# Design review of a minibinder against fungal glycogen synthase

The target was glycogen [starch] synthase from fungi.

Target sequence: MATQRNVHKPLLFEIAWEVANKVGGIYTVLKSKAPVTCHEYGDRYTMIGPLSYKTAPLEVETLEPDTPELRLTLESMKERGVKFLYGRWLIEGAPKVLLFDTGSVYHKLDEWKGDLWNVAGIPSPPNDHETNEAILFGYLVAWFLGEAWTVQY

Starting binder sequence: GIMVRIRLDEVPADAELLPGLKPSDDGKSLYVAIVARRPDGTLRELGRFALSGDEAPEPVPLEDFPVFRAPRR

All structures and binding effects described here were computed rather than measured.

## The binder's sheet and tail against the target's helices

Trial 1 made the double mutation L17V/P19V in the binder's second strand. In the starting design, which served as the first baseline, L17 lay against target L145 and G146, and P19 against target Y139 and A142. Assessed against the target, the variant showed a large predicted gain in affinity and became the baseline.

V17 kept the leucine's partners and added target A142, while V19 retained Y139. Binder I34 and F49 both reached target G138, although some contacts near the binder's N-terminus were lost. Valine favors strands and, unlike proline, has a backbone NH, so the sheet may have become more regular and settled closer to the helix. Neither mutation was tested alone.

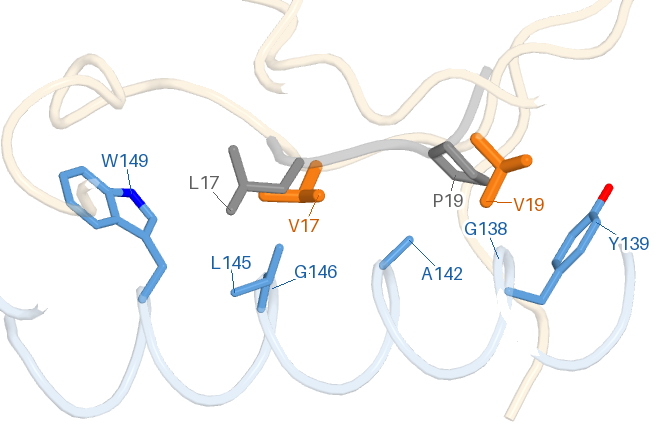
L17V/P19V beside target Y139, A142, L145 and G146, with old side chains in gray, new ones in orange and target residues in blue. Each close-up shows one of several predicted models, with close polar atoms joined by dashes; the discussion ignores those that don't recur across predictions.

Trial 2 tested I34M in the third strand, where the isoleucine rested on target G138 and V141. Binding-wise, the variant was predicted to be severely impaired, and it was set aside. It could not be placed reliably on the target, so its contacts were unknown. A compact, branched side chain probably suited both the strand and this close approach to the helix better than a long, flexible one.

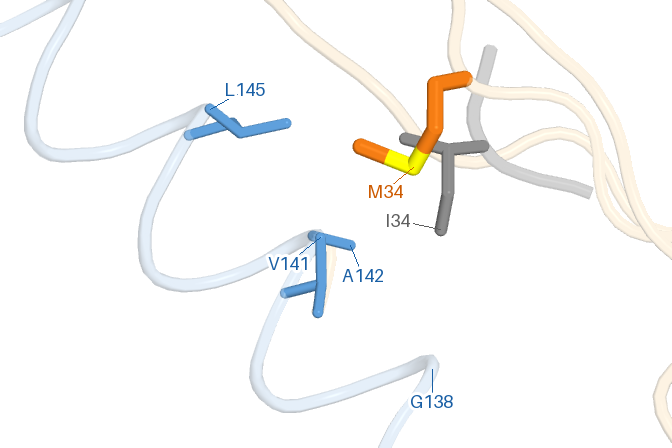
I34M with target G138, V141, A142 and L145.

Trial 3 introduced V67Y/R69D in the binder's tail. V67 touched target D115, L116 and V119, while R69 lay against V119 and formed a salt bridge with D115. In the prediction, the variant seemed to bind far less strongly than the baseline, which stayed in place. No dependable bound arrangement emerged. Aspartate may have repelled target D115, or tyrosine may have been too bulky, but the trial could not separate these effects.

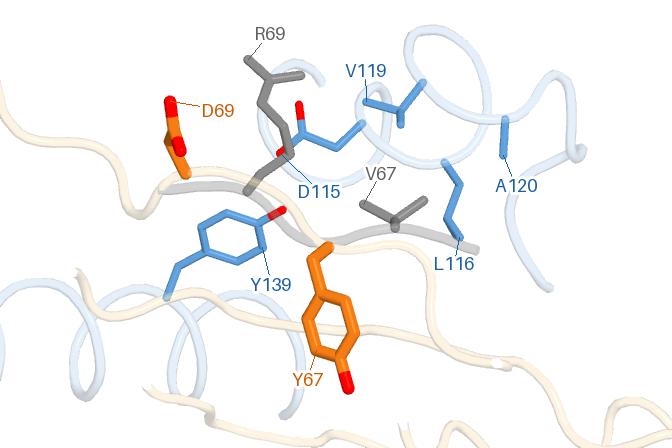
V67Y/R69D laid onto the earlier design's pose, near target D115, L116, V119 and A120.

Trial 4 made V32L at a third-strand position that contacted target A134. The variant showed a large computed loss in affinity and was dropped. L32 met target G138 instead, while binder I34 and F49 lost their contacts with that glycine. Because glycine has no side chain, it lets neighbors approach a helix closely, and the longer leucine may have crowded them out.

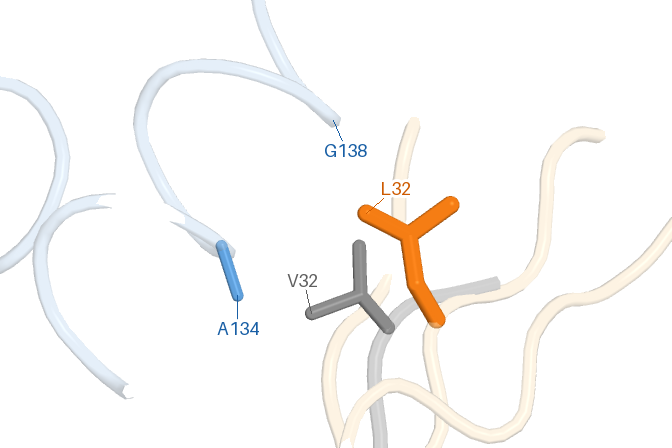
V32L with target A134 and G138.

Trial 5 combined I34S/F49Y. Binder I34 sat on target G138 and V141, and F49, in the fourth strand, on target F137 and G138. Predicted binding was badly impaired, and neither mutation was kept. The modelled complex was too uncertain to read contacts from. Both mutations put hydroxyl groups into a nonpolar patch, where burial without a hydrogen-bond partner is costly, so either could have been responsible.

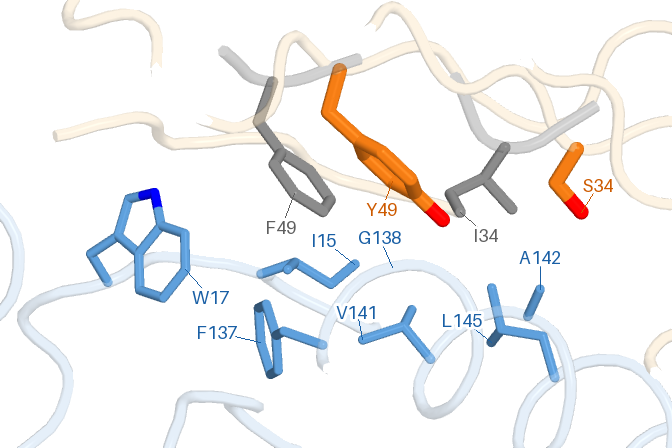
I34S/F49Y among target I15, W17, F137, G138 and V141.

Trial 6 tested L18F in the second strand, where the leucine only grazed target A142. The variant was expected to bind much less strongly than the baseline and was discarded. It had no well-defined position on the target. So slight an original contact did not explain the loss, though the larger ring may have disturbed the binder's own packing.

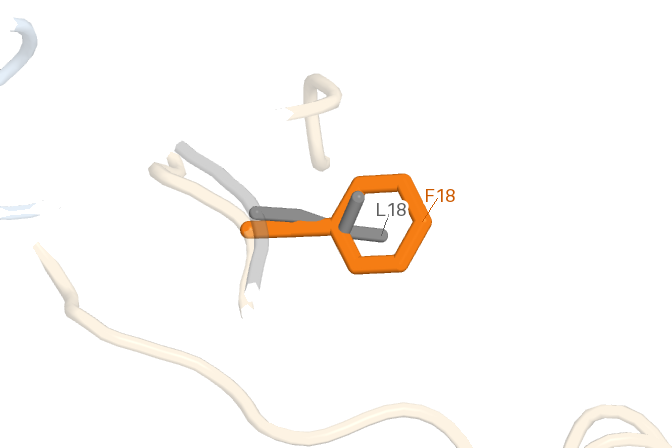
L18F, with no target residue near enough to be drawn.

## The loops between the binder's strands

Trial 7 made A13M in the loop after the first strand, where the alanine brushed target W149. Modelled against the target, the variant lost affinity, and the baseline stood. M13 reached target Y153, but contacts disappeared between binder L21 and target Y139, binder I34 and target G138, and binder R69 and target V119. Accommodating a long side chain at the rim may have shifted the binder away from more useful packing.

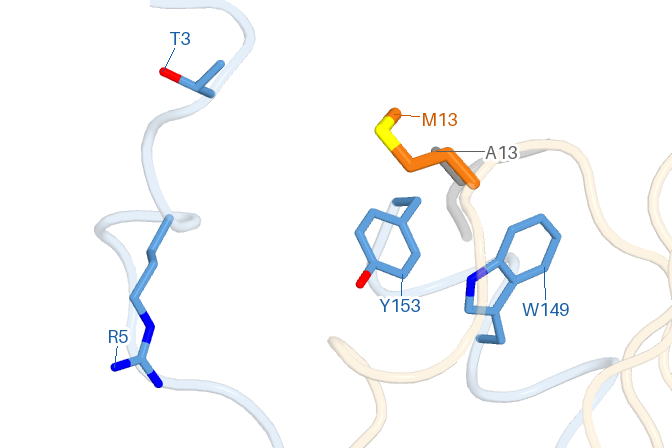
A13M with target T3, R5, W149 and Y153.

Trial 8 placed G27L in the loop between the second and third strands, which had only marginal contact with target P125 and P126. In terms of predicted binding, the variant was greatly impaired, and it was not kept. L27 found no stable partner, and contacts elsewhere were reshuffled. Glycine permits backbone angles that are unfavorable for leucine, so a strained turn was a plausible cause.

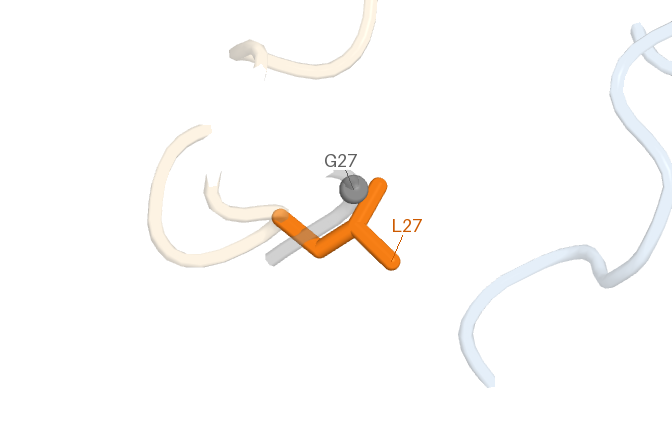
G27L, shown without target residues because none lay close enough.

Trial 9 tested D9E, lengthening an acidic loop residue that lay against target P10. The modelled variant appeared to bind far more weakly than the baseline and was rejected. E9 still touched P10, binder R7 gained a hydrogen bond to target Y41, and binder I34 lost target G138. These changes did not readily account for so large an effect, although aspartate may have supported the loop's shape better.

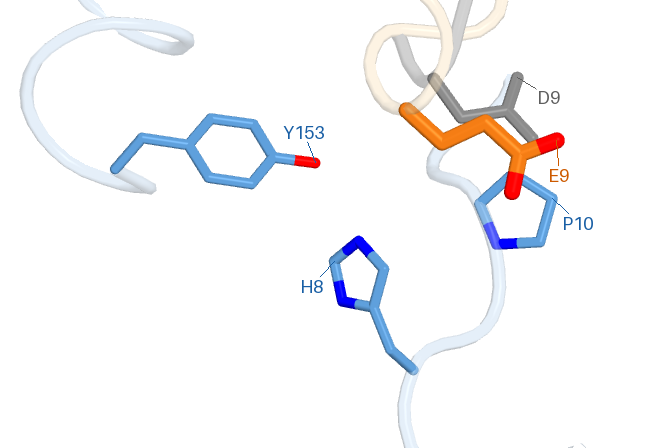
D9E with target H8, P10 and Y153.

## The binder's C-terminal tail

Trial 10 introduced A70V, at a position where alanine had no consistent contact with the target. The variant showed a predicted gain in affinity and became the baseline.

V70 nestled against target Y139, A142 and W143. Binder V19, L21 and P23 also gained contacts with target G138, I135 and I122, respectively, while binder I34 and F49 left G138. Valine probably filled a hydrophobic patch between the aromatic rings that alanine was too short to reach. The result also suggested that losing the contact between I34 and G138 was not enough to explain the earlier setbacks.

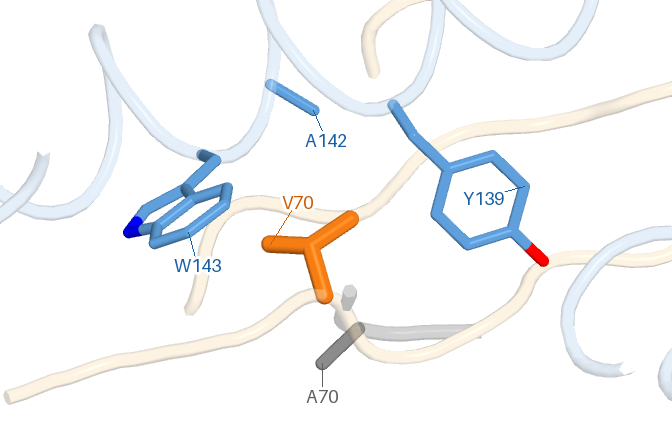
A70V with target Y139, A142 and W143.

Trial 11 changed the tip of the tail with R72N/R73T. The backbone of R72 hydrogen-bonded to target R80, and R73 held target E147 through a backbone hydrogen bond and a salt bridge. Binding was computed to be strongly impaired, so both arginines stayed. N72 preserved the bond to R80, but T73 merely skimmed that residue and no longer engaged E147. Loss of the charge pair was the likeliest cause, though R73T was not tested alone.

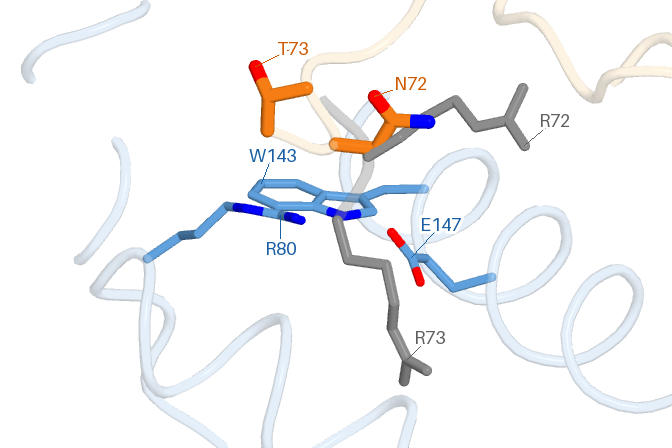
R72N/R73T near target R80, W143 and E147, with the old binder laid onto the new pose.

## The target's strand and the surfaces around it

Trial 12 made M3V just before the binder's first strand, where methionine reached target helix residues I26, V29 and L30. The variant was predicted to bind much less strongly than the baseline and was dropped. V3 kept L30 and touched target E14, while binder R5 lost its hydrogen bond to target T37. Valine may have surrendered hydrophobic reach without offering the charged glutamate a polar partner in return.

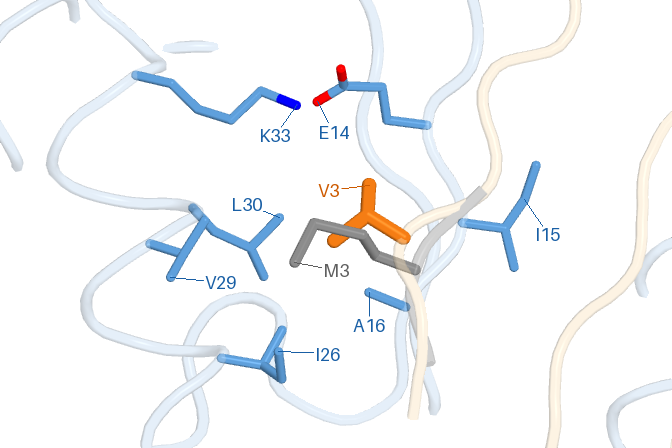
M3V with target E14, I26, V29 and L30.

Trial 13 tested L51P in the loop after the fourth strand, where leucine leaned on target A134. Evaluated against the target, the variant gained predicted affinity and was carried forward as the baseline.

P51 made only glancing contact with target W17, E130 and A134. However, the backbone of neighboring A50 now hydrogen-bonded to target W17, and binder R7 met target P10. Proline restricts the backbone, so the benefit probably came from holding the loop in a shape suited to that hydrogen bond.

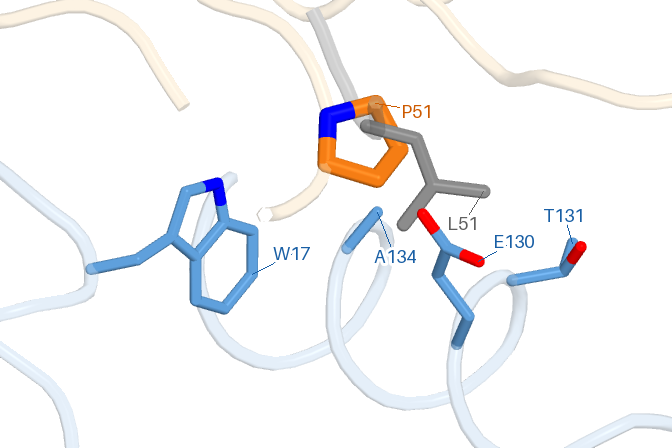
L51P with target W17, E130, T131 and A134.

Trial 14 replaced two aromatic residues through F49N/F68L. Binder F49 contacted target I15, W17 and F137, and F68 covered target D115, L116, V119 and A120. Binding-wise, the prediction was a severe impairment, and the baseline was retained. No trustworthy placement was found. Asparagine is small and polar, and leucine lacks a ring's broad face, so packing may have suffered at either site or both.

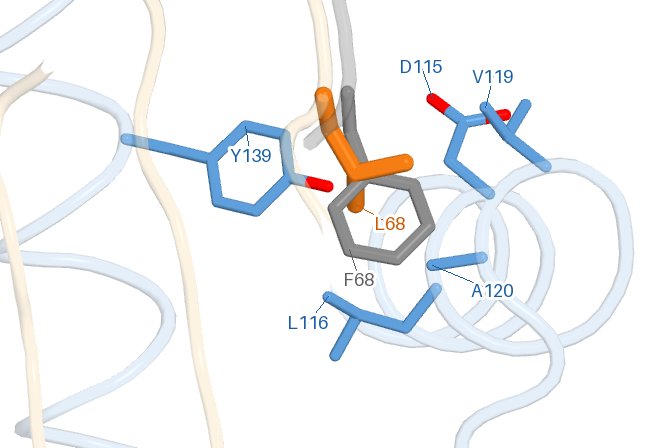
F68L with target D115, L116, V119, A120 and Y139.

Trial 15 paired I6M/P51V. Binder I6 made a backbone hydrogen bond with target F13 and lay against I15 and L145, while P51 lightly touched target W17, E130 and A134. By computation, the variant seemed to bind far less strongly than the baseline, and it was set aside.

M6 kept the same partners and V51 sat more fully on E130 and A134, but binder R5, L8 and F49 lost contact with target T37, A148 and I15, respectively. Both mutations relaxed conformational restraints, which may have loosened the fit, though their shares were unknown.

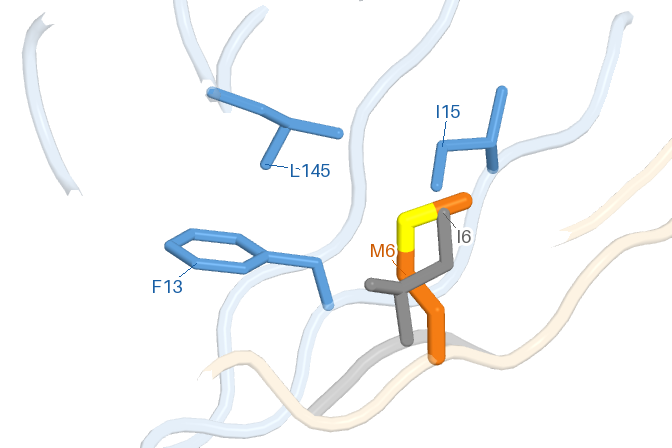
I6M with target F13, I15 and L145.

## The target's C-terminal helix

Trial 16 combined L18F/I34M. In this baseline, L18 scarcely reached target A142, while I34 rested on target V141 and A142. The variant showed a large predicted loss in affinity and was not adopted. Its bound structure remained uncertain, as it had with each mutation alone. Whatever strain these side chains caused was apparently relieved neither by pairing them nor by the mutations adopted in between.

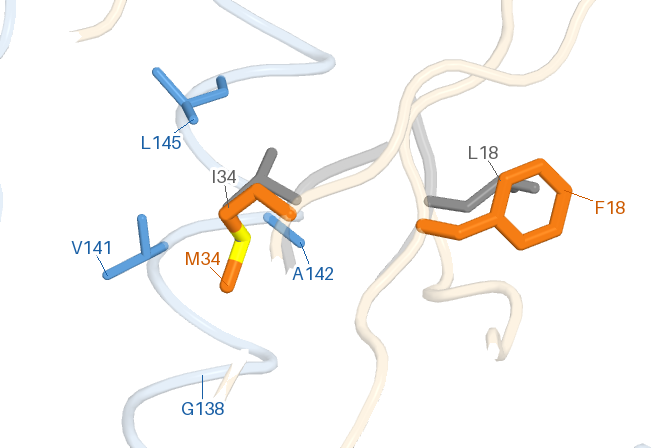
L18F/I34M with target G138, V141, A142 and L145.

Trial 17 made D14N at a loop position on the fringe of target W149. Predicted binding was essentially unchanged, and the baseline kept D14. N14 touched W149 just as lightly. Asparagine preserves the size of aspartate while removing its charge, so that charge probably mattered little here.

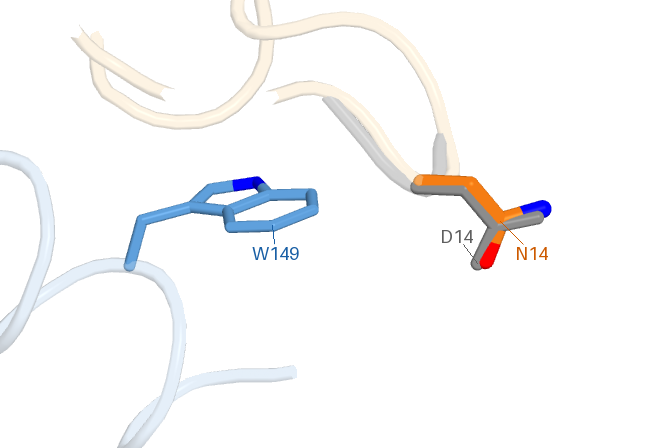
D14N beside target W149.

## The pairing between binder and target strands

Trial 18 introduced M3S/V4A. Binder M3 lay against target I26, V29 and L30, and V4 shared a backbone hydrogen bond with target I15. The variant was predicted to bind more strongly than the baseline and replaced it.

S3 hydrogen-bonded to target E14, and A4 kept the backbone bond while also packing against I15. Target L145 now met binder I34 instead of I6, and binder V32 lost target A134. Unlike the valine tried at position 3, serine offered the glutamate a hydroxyl, which may have offset the lost hydrophobic contacts. The smaller alanine may also have let the strands approach more closely, so the credit belonged to the pair.

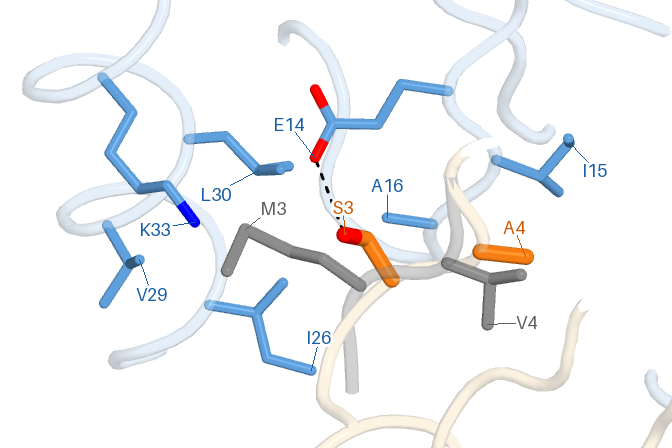
M3S/V4A with target E14, I15, I26, V29 and L30.

## The interface as a whole

The best design carried M3S/V4A/L17V/P19V/L51P/A70V. It had a confidently modelled interface and was predicted to bind far more strongly than the starting design.

Final binder sequence: GISARIRLDEVPADAEVLVGLKPSDDGKSLYVAIVARRPDGTLRELGRFAPSGDEAPEPVPLEDFPVFRVPRR

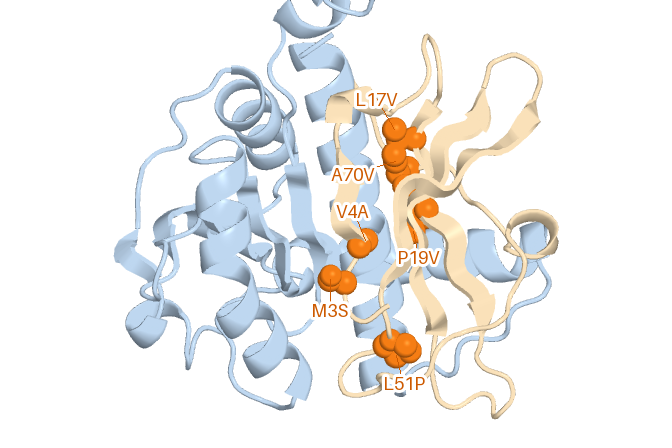
The final complex, with the target in pale blue, the binder in pale orange and side chains that differ from the start as orange spheres.

The predictions favored a binder that paired with the target's strand and covered the adjoining helices with closely fitted nonpolar side chains. Binder A4, I6 and L8 made backbone hydrogen bonds to target I15, F13 and L11, while a hydroxyl at position 3 and a positive charge at position 5 engaged target E14. Against the helix running from target A134 to G146, the preferred residues were compact and branched: valines at 17, 19 and 70, and isoleucine at 34.

The favored design also kept aromatic rings at binder 49, against target I15, W17 and F137, and at binder 68, against target L116, V119 and A120. Proline at 51 appeared to shape the loop beside target W17, and arginine at 73 supplied a partner for target E147.

The predictions disfavored longer or bulkier side chains at binder 9, 13, 18, 27, 32 and 34, as well as valine at 3. They also went against paired mutations that put polar groups at 34 or 49, or removed the tail's arginines. A new local contact often came with weaker predicted binding, so the changes they favored were those that suited both the binder's backbone and the packing across the rest of the interface.